# Designing a minibinder for a DUF4440 protein

An aspartate sits among largely nonpolar neighbours on the β-strands of the target, a DUF4440 domain-containing protein from Legionella israelensis. A 72-residue minibinder meets this surface with two helices and the loop between them. All structures and outcomes here are computed, not measured, and real binding may differ.

Target sequence: MPIGQEEIIELSHQFHNLVMVKKGNAEQQSEFFLYPEPRIFLLHGEDVSLQKNHEIHQKLIDEIHIPQKSWLITPLCNDPERVRAVGCVYWEGRVRHSKNREKIKCFVGEDWIVQRTSDGQLKFVLYINAYHHFLPDSAKISF

Starting binder: DEIEELLEIAARQIRAFIKVLKNDTDPDLARDAKEILSQIVRKYRRLRKKNKDDDDEAKKLLKEALEYIEKN

Modelled complex:
Amino acid sequence: MPIGQEEIIELSHQFHNLVMVKKGNAEQQSEFFLYPEPRIFLLHGEDVSLQKNHEIHQKLIDEIHIPQKSWLITPLCNDPERVRAVGCVYWEGRVRHSKNREKIKCFVGEDWIVQRTSDGQLKFVLYINAYHHFLPDSAKISF
Amino acid sequence: DEIEELLEIAARQIRAFIKVLKNDTDPDLARDAKEILSQIVRKYRRLRKKNKDDDDEAKKLLKEALEYIEKN
């Protein structure tokens, strides 16, 4: 019943696989969100629609996402089914039309609010990418 | 070095949650964001004390964060 680390990691896998591998459109992405027109908060507080997120990921190929194991999960307002989840996802990918197609590699800081709905599914309430830490051997191309 | 990186991360988190509160957001989300922002602000202050940082930009960021935390 309480939201745990394994469920958060599975949510990361499911959502990021949809977005990064299957290139899911805004409607498909929306199934993961509690509110009908959510905003995704990317680097430096830039907020984008699900449609814009789809467009961003259409420009990327060979995307890999590996959620890390040490997620900090904090219940909000004493509700074990509405939590802040703080963790890290290893990401890599290439820009589809870059001349060198060099691989971009980084750890993405994730800071989410997640709620279990009455049907038992987890939904994002808030989705924030708090930071990107690029690896030393990553391409220097900016996102 | 290590403290400077933690300060930068905390400042980015503060800015993100301020932006959430600037939007016309659901009351439950706003309550949660204020609770989280309060926790990050306390952490940020502790890290600044360890670093003995007297940065005017950090003072402005903290002032703005506190205004949103106390906003009804």

Each variant is made from the best design so far and compared with it. A substitution is carried forward only where stated.

## 1. Ile36→Phe

Problem: What does Ile36→Phe do in the binder's helix 2?

Solution: The variant ranks far worse. Ile36 rests against target Leu76, Arg84 and Ile113, whereas with phenylalanine the model cannot place the binder reliably. The ring may be too bulky for this spot.

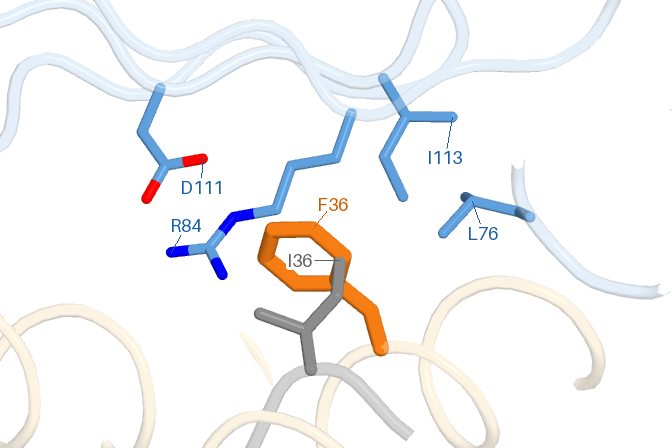
Ile36→Phe, with the old side chain gray, the new one orange, and target Leu76, Arg84, Asp111 and Ile113 blue. Only one of the repeated predictions is pictured each time, with dashes for its possible hydrogen bonds; the description keeps to bonds found in a majority of the models.

## 2. Glu35→Leu

Problem: Does removing a charge from helix 2 with Glu35→Leu matter?

Solution: The ranking is about the same. Glu35 only grazes target Leu76 and Cys77, and leucine finds no lasting partner, although binder Gln13 now touches target Ala130. Position 35 seems peripheral.

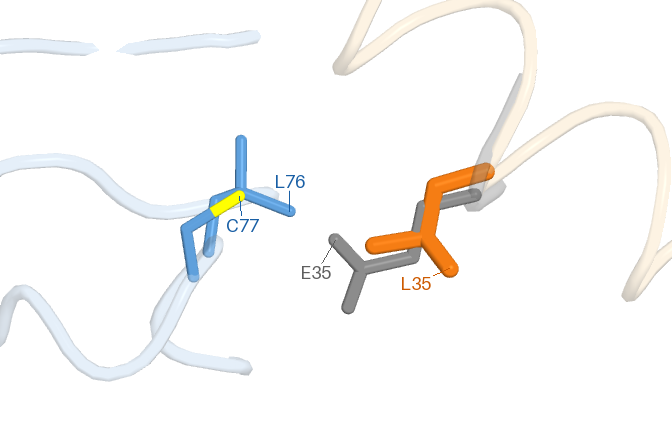
Glu35→Leu beside target Leu76 and Cys77.

## 3. Val20→Ala

Problem: How does the smaller side chain of Val20→Ala fare in helix 1?

Solution: By the model, this variant is far less likely to bind. Val20 nestles against target Phe41 and Leu126; with alanine, no dependable complex emerges. Valine's methyl groups probably fill an important hydrophobic space.

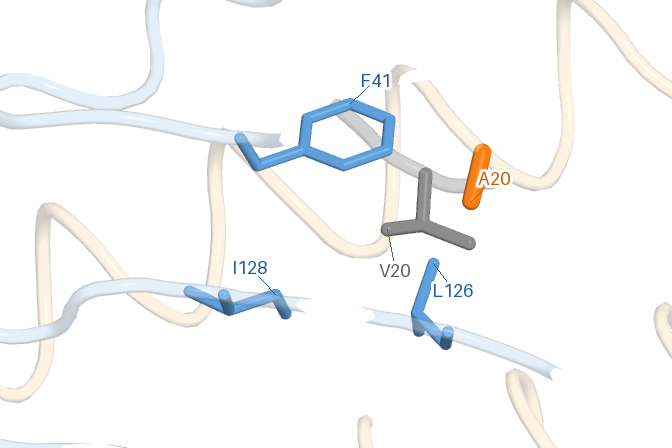
Val20→Ala with target Phe41, Leu126 and Ile128.

## 4. Ile9→Leu

Problem: What follows when Ile9→Leu moves a side-chain branch in helix 1?

Solution: The design ranks worse. Ile9 lies against target Tyr131, while leucine leaves the binder's placement uncertain. The two are similar in size and hydrophobicity, so shape may matter here.

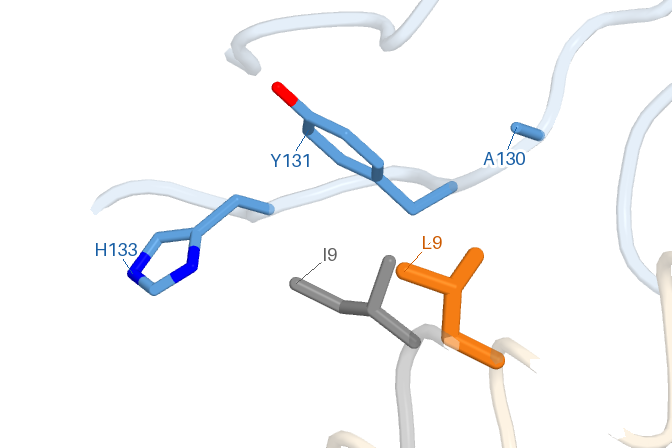
Ile9→Leu near target Ala130, Tyr131 and His133.

## 5. Ile9→Phe

Problem: How does an aromatic ring, Ile9→Phe, fare at the same position?

Solution: The modelled interface improves, and Phe9 is carried forward. It keeps the contact with target Tyr131 and extends to Gly109 and Ala130, whose small size plausibly leaves room for a flat ring. Binder Glu8 also comes to rest on Tyr131.

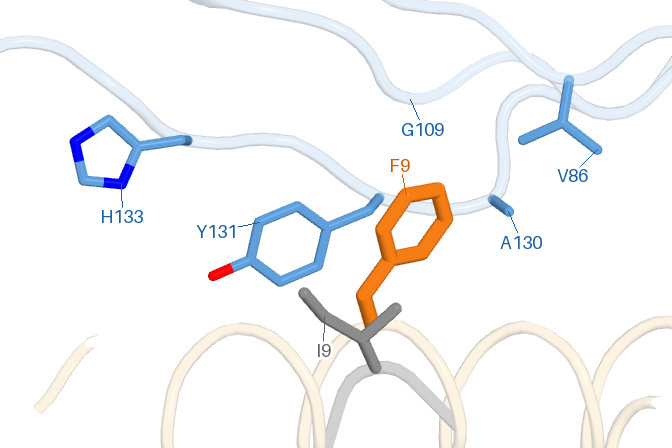
Ile9→Phe with target Val86, Gly109, Ala130, Tyr131 and His133.

## 6. Phe17→Tyr

Problem: What does adding a hydroxyl through Phe17→Tyr do in helix 1?

Solution: The variant ranks better and becomes the best design so far. Like phenylalanine, tyrosine lies against target Asp111, Leu126 and Ile128, but it also hydrogen-bonds to Asp111. The gain probably comes from giving that carboxylate a polar partner while preserving the ring's packing.

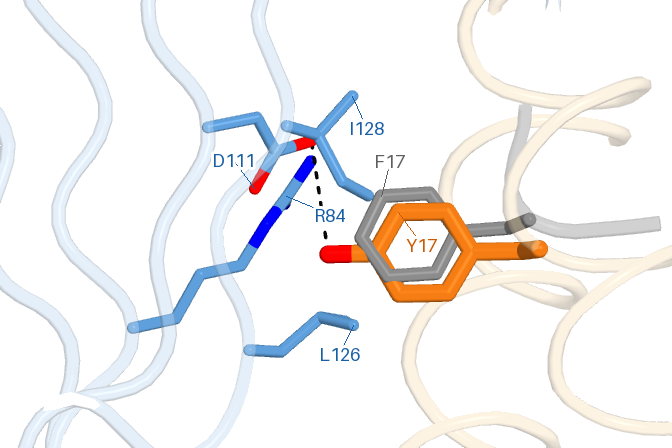
Phe17→Tyr among target Arg84, Asp111, Leu126 and Ile128.

## 7. Asp32→Lys

Problem: What happens when Asp32→Lys reverses a charge in helix 2?

Solution: The modelled interface deteriorates sharply. Asp32 touches target Leu76 and forms a salt bridge with Arg82, but the lysine variant has no convincing bound position. Replacing attraction to the arginine with repulsion is the likely cause.

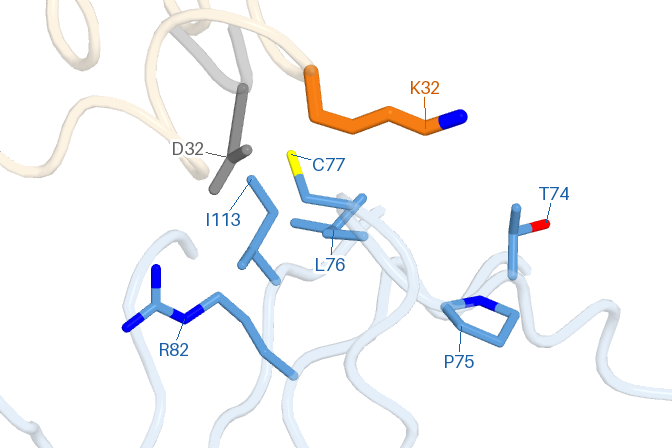
Asp32→Lys with nearby target residues, including Leu76, Cys77 and Arg82.

## 8. Arg12→Gly

Problem: What comes of removing a helix 1 side chain with Arg12→Gly?

Solution: The design is more likely to bind, by the model, and Gly12 is kept. Arg12 leans on target Ala130 and Tyr131, whereas glycine just brushes Ala130. Binder Glu5, Phe9 and Arg15 gain packing against target His133, Val86 and His44, respectively, though binder Lys19 loses its hydrogen bond to the backbone of target Gly45. Removing bulk may let the helix settle more favorably, outweighing glycine's usual cost to helix stability.

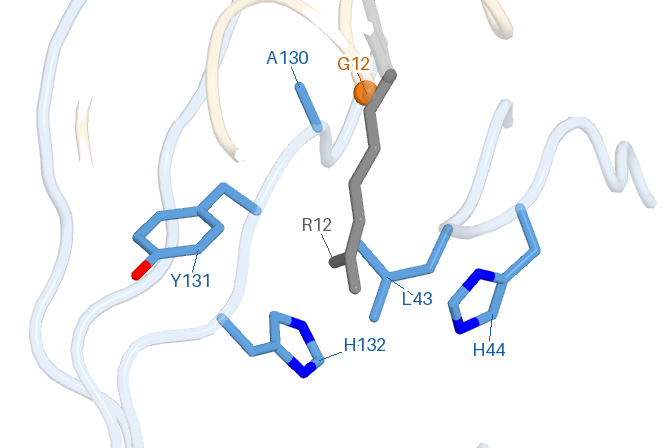
Arg12→Gly near target Leu43, His44, Ala130, Tyr131 and His132.

## 9. Ile36→Lys

Problem: How does helix 2 respond to the positive charge of Ile36→Lys?

Solution: This variant ranks far worse. Ile36 contacts target Arg84 and Ile113; lysine loses Ile113 and brings its charge close to Arg84. Binder Leu29 also parts from target Leu126. Repulsion and poorer nonpolar packing probably both contribute.

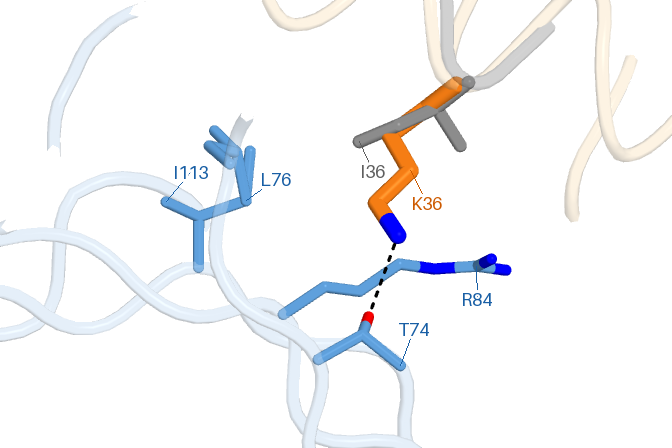
Ile36→Lys with target Thr74, Leu76, Arg84 and Ile113.

## 10. Glu5→Asp

Problem: Does shortening an acidic side chain in helix 1, Glu5→Asp, make a difference?

Solution: The ranking hardly moves. Glu5 touches target Tyr131 and His133 and hydrogen-bonds to the histidine. Aspartate gives up His133 but touches and hydrogen-bonds to Tyr131, apparently an even trade.

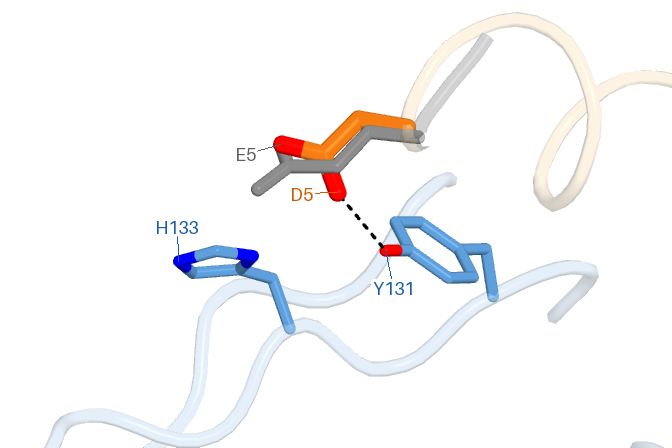
Glu5→Asp beside target Tyr131 and His133.

## 11. Asp28→Glu

Problem: What about lengthening one in helix 2, with Asp28→Glu?

Solution: By the model, binding is about as likely as before. Asp28 scarcely reaches target Arg82, while glutamate lies against it and forms a salt bridge. That bridge may add little because binder Asp32 already pairs with the same arginine.

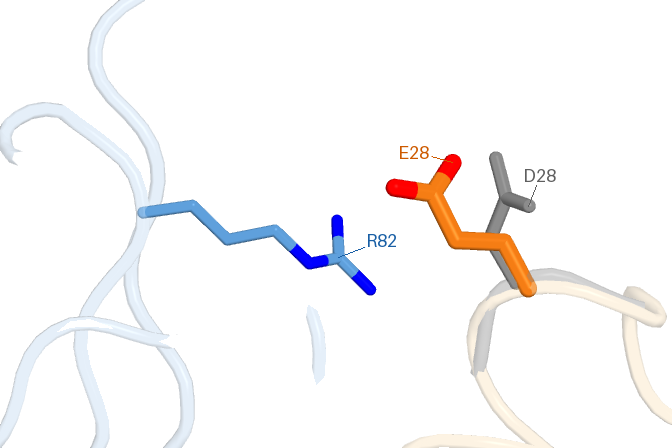
Asp28→Glu beside target Arg82.

## 12. Ile36→His

Problem: How does a small polar ring, Ile36→His, fare in helix 2?

Solution: The modelled interface deteriorates. Histidine keeps isoleucine's contacts with target Arg84 and Ile113 and adds Leu76. Binder Gln39 gains a hydrogen bond to Arg84, but binder Phe9 loses target Val86. Taken with the phenylalanine and lysine variants, this suggests that position 36 prefers a compact aliphatic side chain.

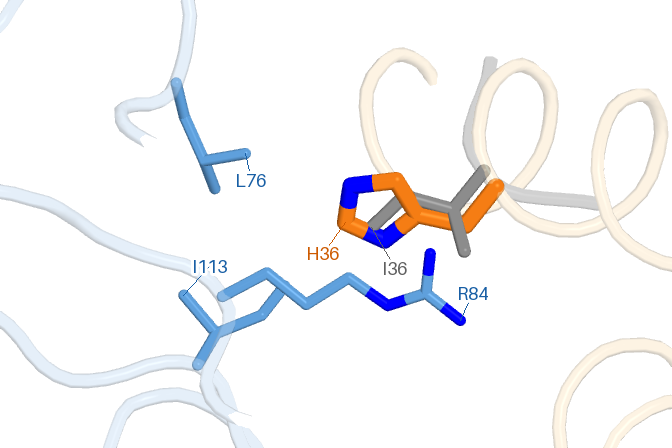
Ile36→His among target Leu76, Arg84 and Ile113.

## 13. Leu29→Phe

Problem: What does a larger hydrophobic residue, Leu29→Phe, do early in helix 2?

Solution: The variant ranks worse. Leu29 sits against target Val125 and Leu126, and phenylalanine also reaches Ile113. Although other contacts appear, binder Asp26 loses its hydrogen bond and packing with target Tyr35, and binder Asp32 loses its salt bridge to target Arg82. The ring may displace the neighbouring loop and helix.

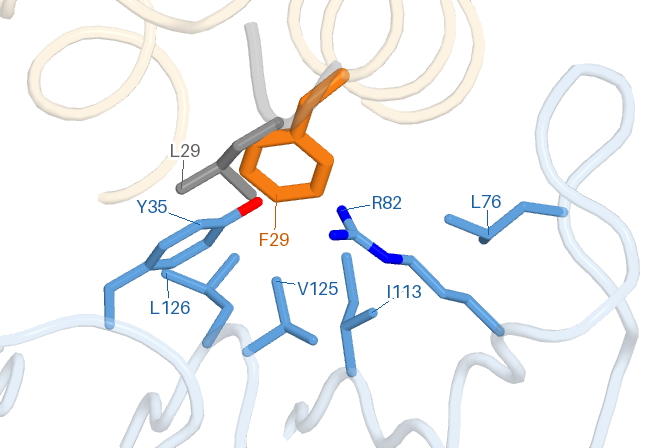
Leu29→Phe with target Tyr35, Leu76, Arg82, Ile113, Val125 and Leu126.

## 14. Gln13→Glu

Problem: What follows when Gln13→Glu turns a helix 1 amide into an acid?

Solution: The design ranks about level. Gln13 hydrogen-bonds to target Asp111. Glutamate instead forms a salt bridge with target Arg84 and touches Ala130, while pressing close to the like-charged Asp111. Attraction and repulsion may roughly cancel.

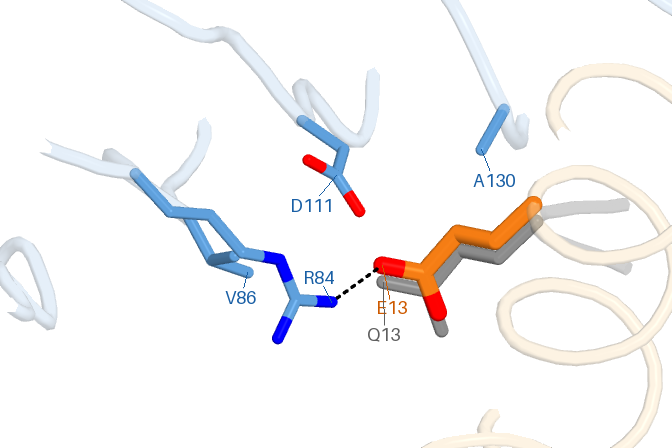
Gln13→Glu among target Arg84, Val86, Asp111 and Ala130.

## 15. Arg31→Glu

Problem: How does the charge reversal Arg31→Glu play out in helix 2?

Solution: The modelled interface is about as good as before. Arg31 skims target Cys77, whereas glutamate rests on Asn78. Among other shifts, binder Asp32 exchanges its salt bridge to target Arg82 for hydrogen bonding with Asn78, which may compensate.

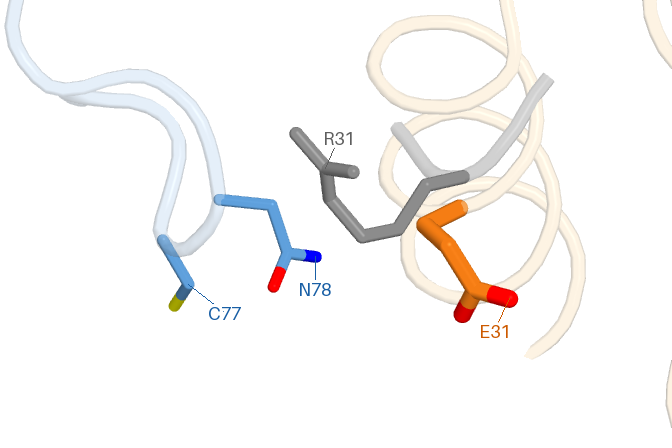
Arg31→Glu beside target Cys77 and Asn78.

## 16. Leu29→Tyr

Problem: What does a hydroxyl-bearing ring, Leu29→Tyr, do in helix 2?

Solution: The model makes this variant far less likely to bind. Tyrosine adds target Ile113 to leucine's contacts with Val125 and Leu126, but binder Asp26 and Phe9 lose packing against target Tyr35 and Val86, respectively. Bulk again seems unwelcome, though the contacts do not explain why tyrosine costs more than phenylalanine.

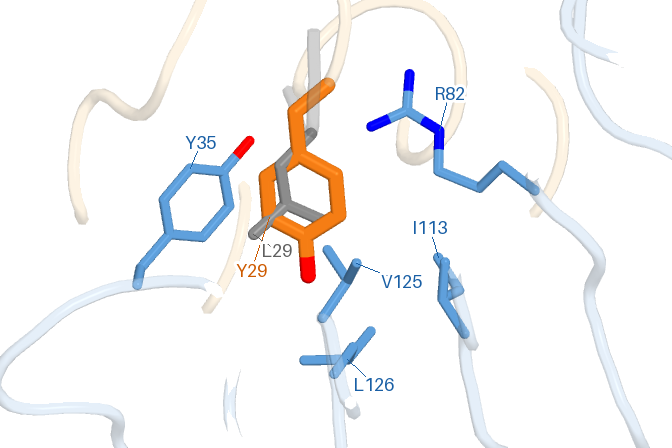
Leu29→Tyr with target Tyr35, Arg82, Ile113, Val125 and Leu126.

## 17. Gln13→Arg

Problem: How does a positive charge in helix 1, Gln13→Arg, fare?

Solution: It ranks worse. Arginine replaces glutamine's hydrogen bond to target Asp111 with a salt bridge, but also approaches the positive target Arg84. Despite gains elsewhere along the helix, binder Glu5 loses target Tyr131 and His133. With opposite target charges nearby, either charge at position 13 probably meets some repulsion, and arginine's length may also shift the helix.

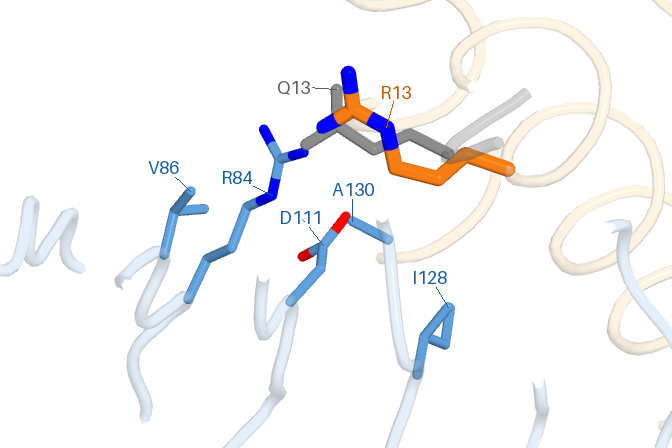
Gln13→Arg among target Arg84, Val86, Asp111, Ile128 and Ala130.

## 18. Ala16→Gly

Problem: Does taking a methyl group from helix 1 with Ala16→Gly matter?

Solution: The ranking is essentially unchanged. Ala16 rests on target Ile128, while glycine makes only glancing contact with Phe41 and Ile128. The methyl group appears to contribute little.

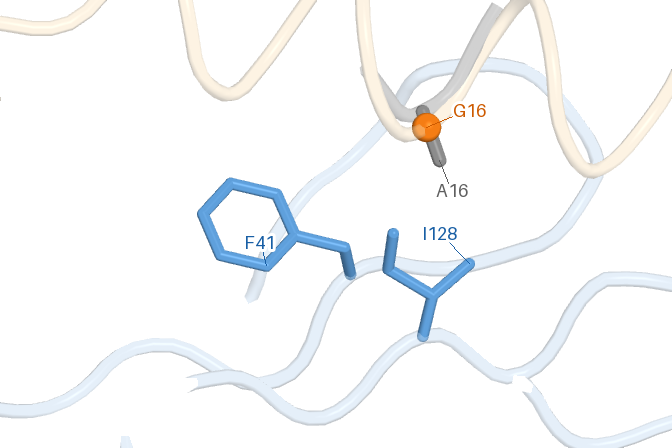
Ala16→Gly beside target Phe41 and Ile128.

## The final design

The best design overall is variant 8, carrying Ile9→Phe/Arg12→Gly/Phe17→Tyr. It ranks far better than the start, and its interface is predicted with confidence.

Final binder: DEIEELLEFAAGQIRAYIKVLKNDTDPDLARDAKEILSQIVRKYRRLRKKNKDDDDEAKKLLKEALEYIEKN

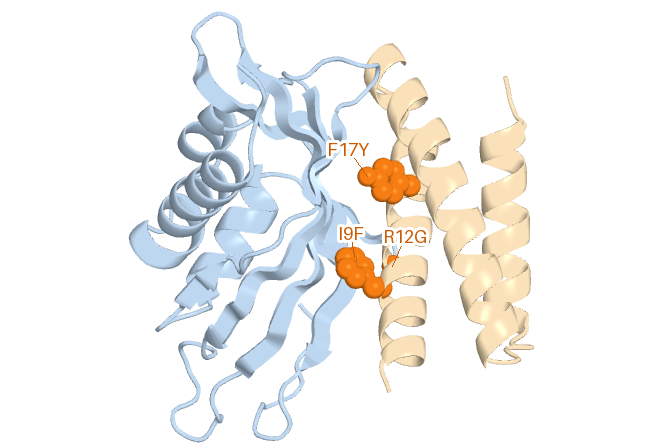
The final complex, with the target pale blue, the binder pale orange and Ile9→Phe/Arg12→Gly/Phe17→Tyr as orange spheres.

## What this target wants from a binder

On helix 1, the predictions favor phenylalanine at position 9, spanning target Val86, Gly109, Ala130 and Tyr131, and glycine over arginine at 12. They favor tyrosine at 17, which combines packing with a hydrogen bond to target Asp111, and valine at 20 against target Phe41 and Leu126. Position 13 accepts glutamine or glutamate.

On helix 2, they favor aliphatic side chains: leucine at 29 against target Val125 and Leu126, and isoleucine at 36 against target Arg84 and Ile113. Aspartate suits position 32, opposite target Arg82. In the loop, binder Asp26 meets target Tyr35, a contact that may be worth preserving, though no substitution tests it directly.

The predictions argue against rings at 29 or 36, positive charges at 13, 32 or 36, leucine at 9 and alanine at 20. The substitutions tried at 5, 16, 28, 31 and 35 make little difference. An added contact does not by itself improve the modelled interface, so weigh each one against what is lost elsewhere.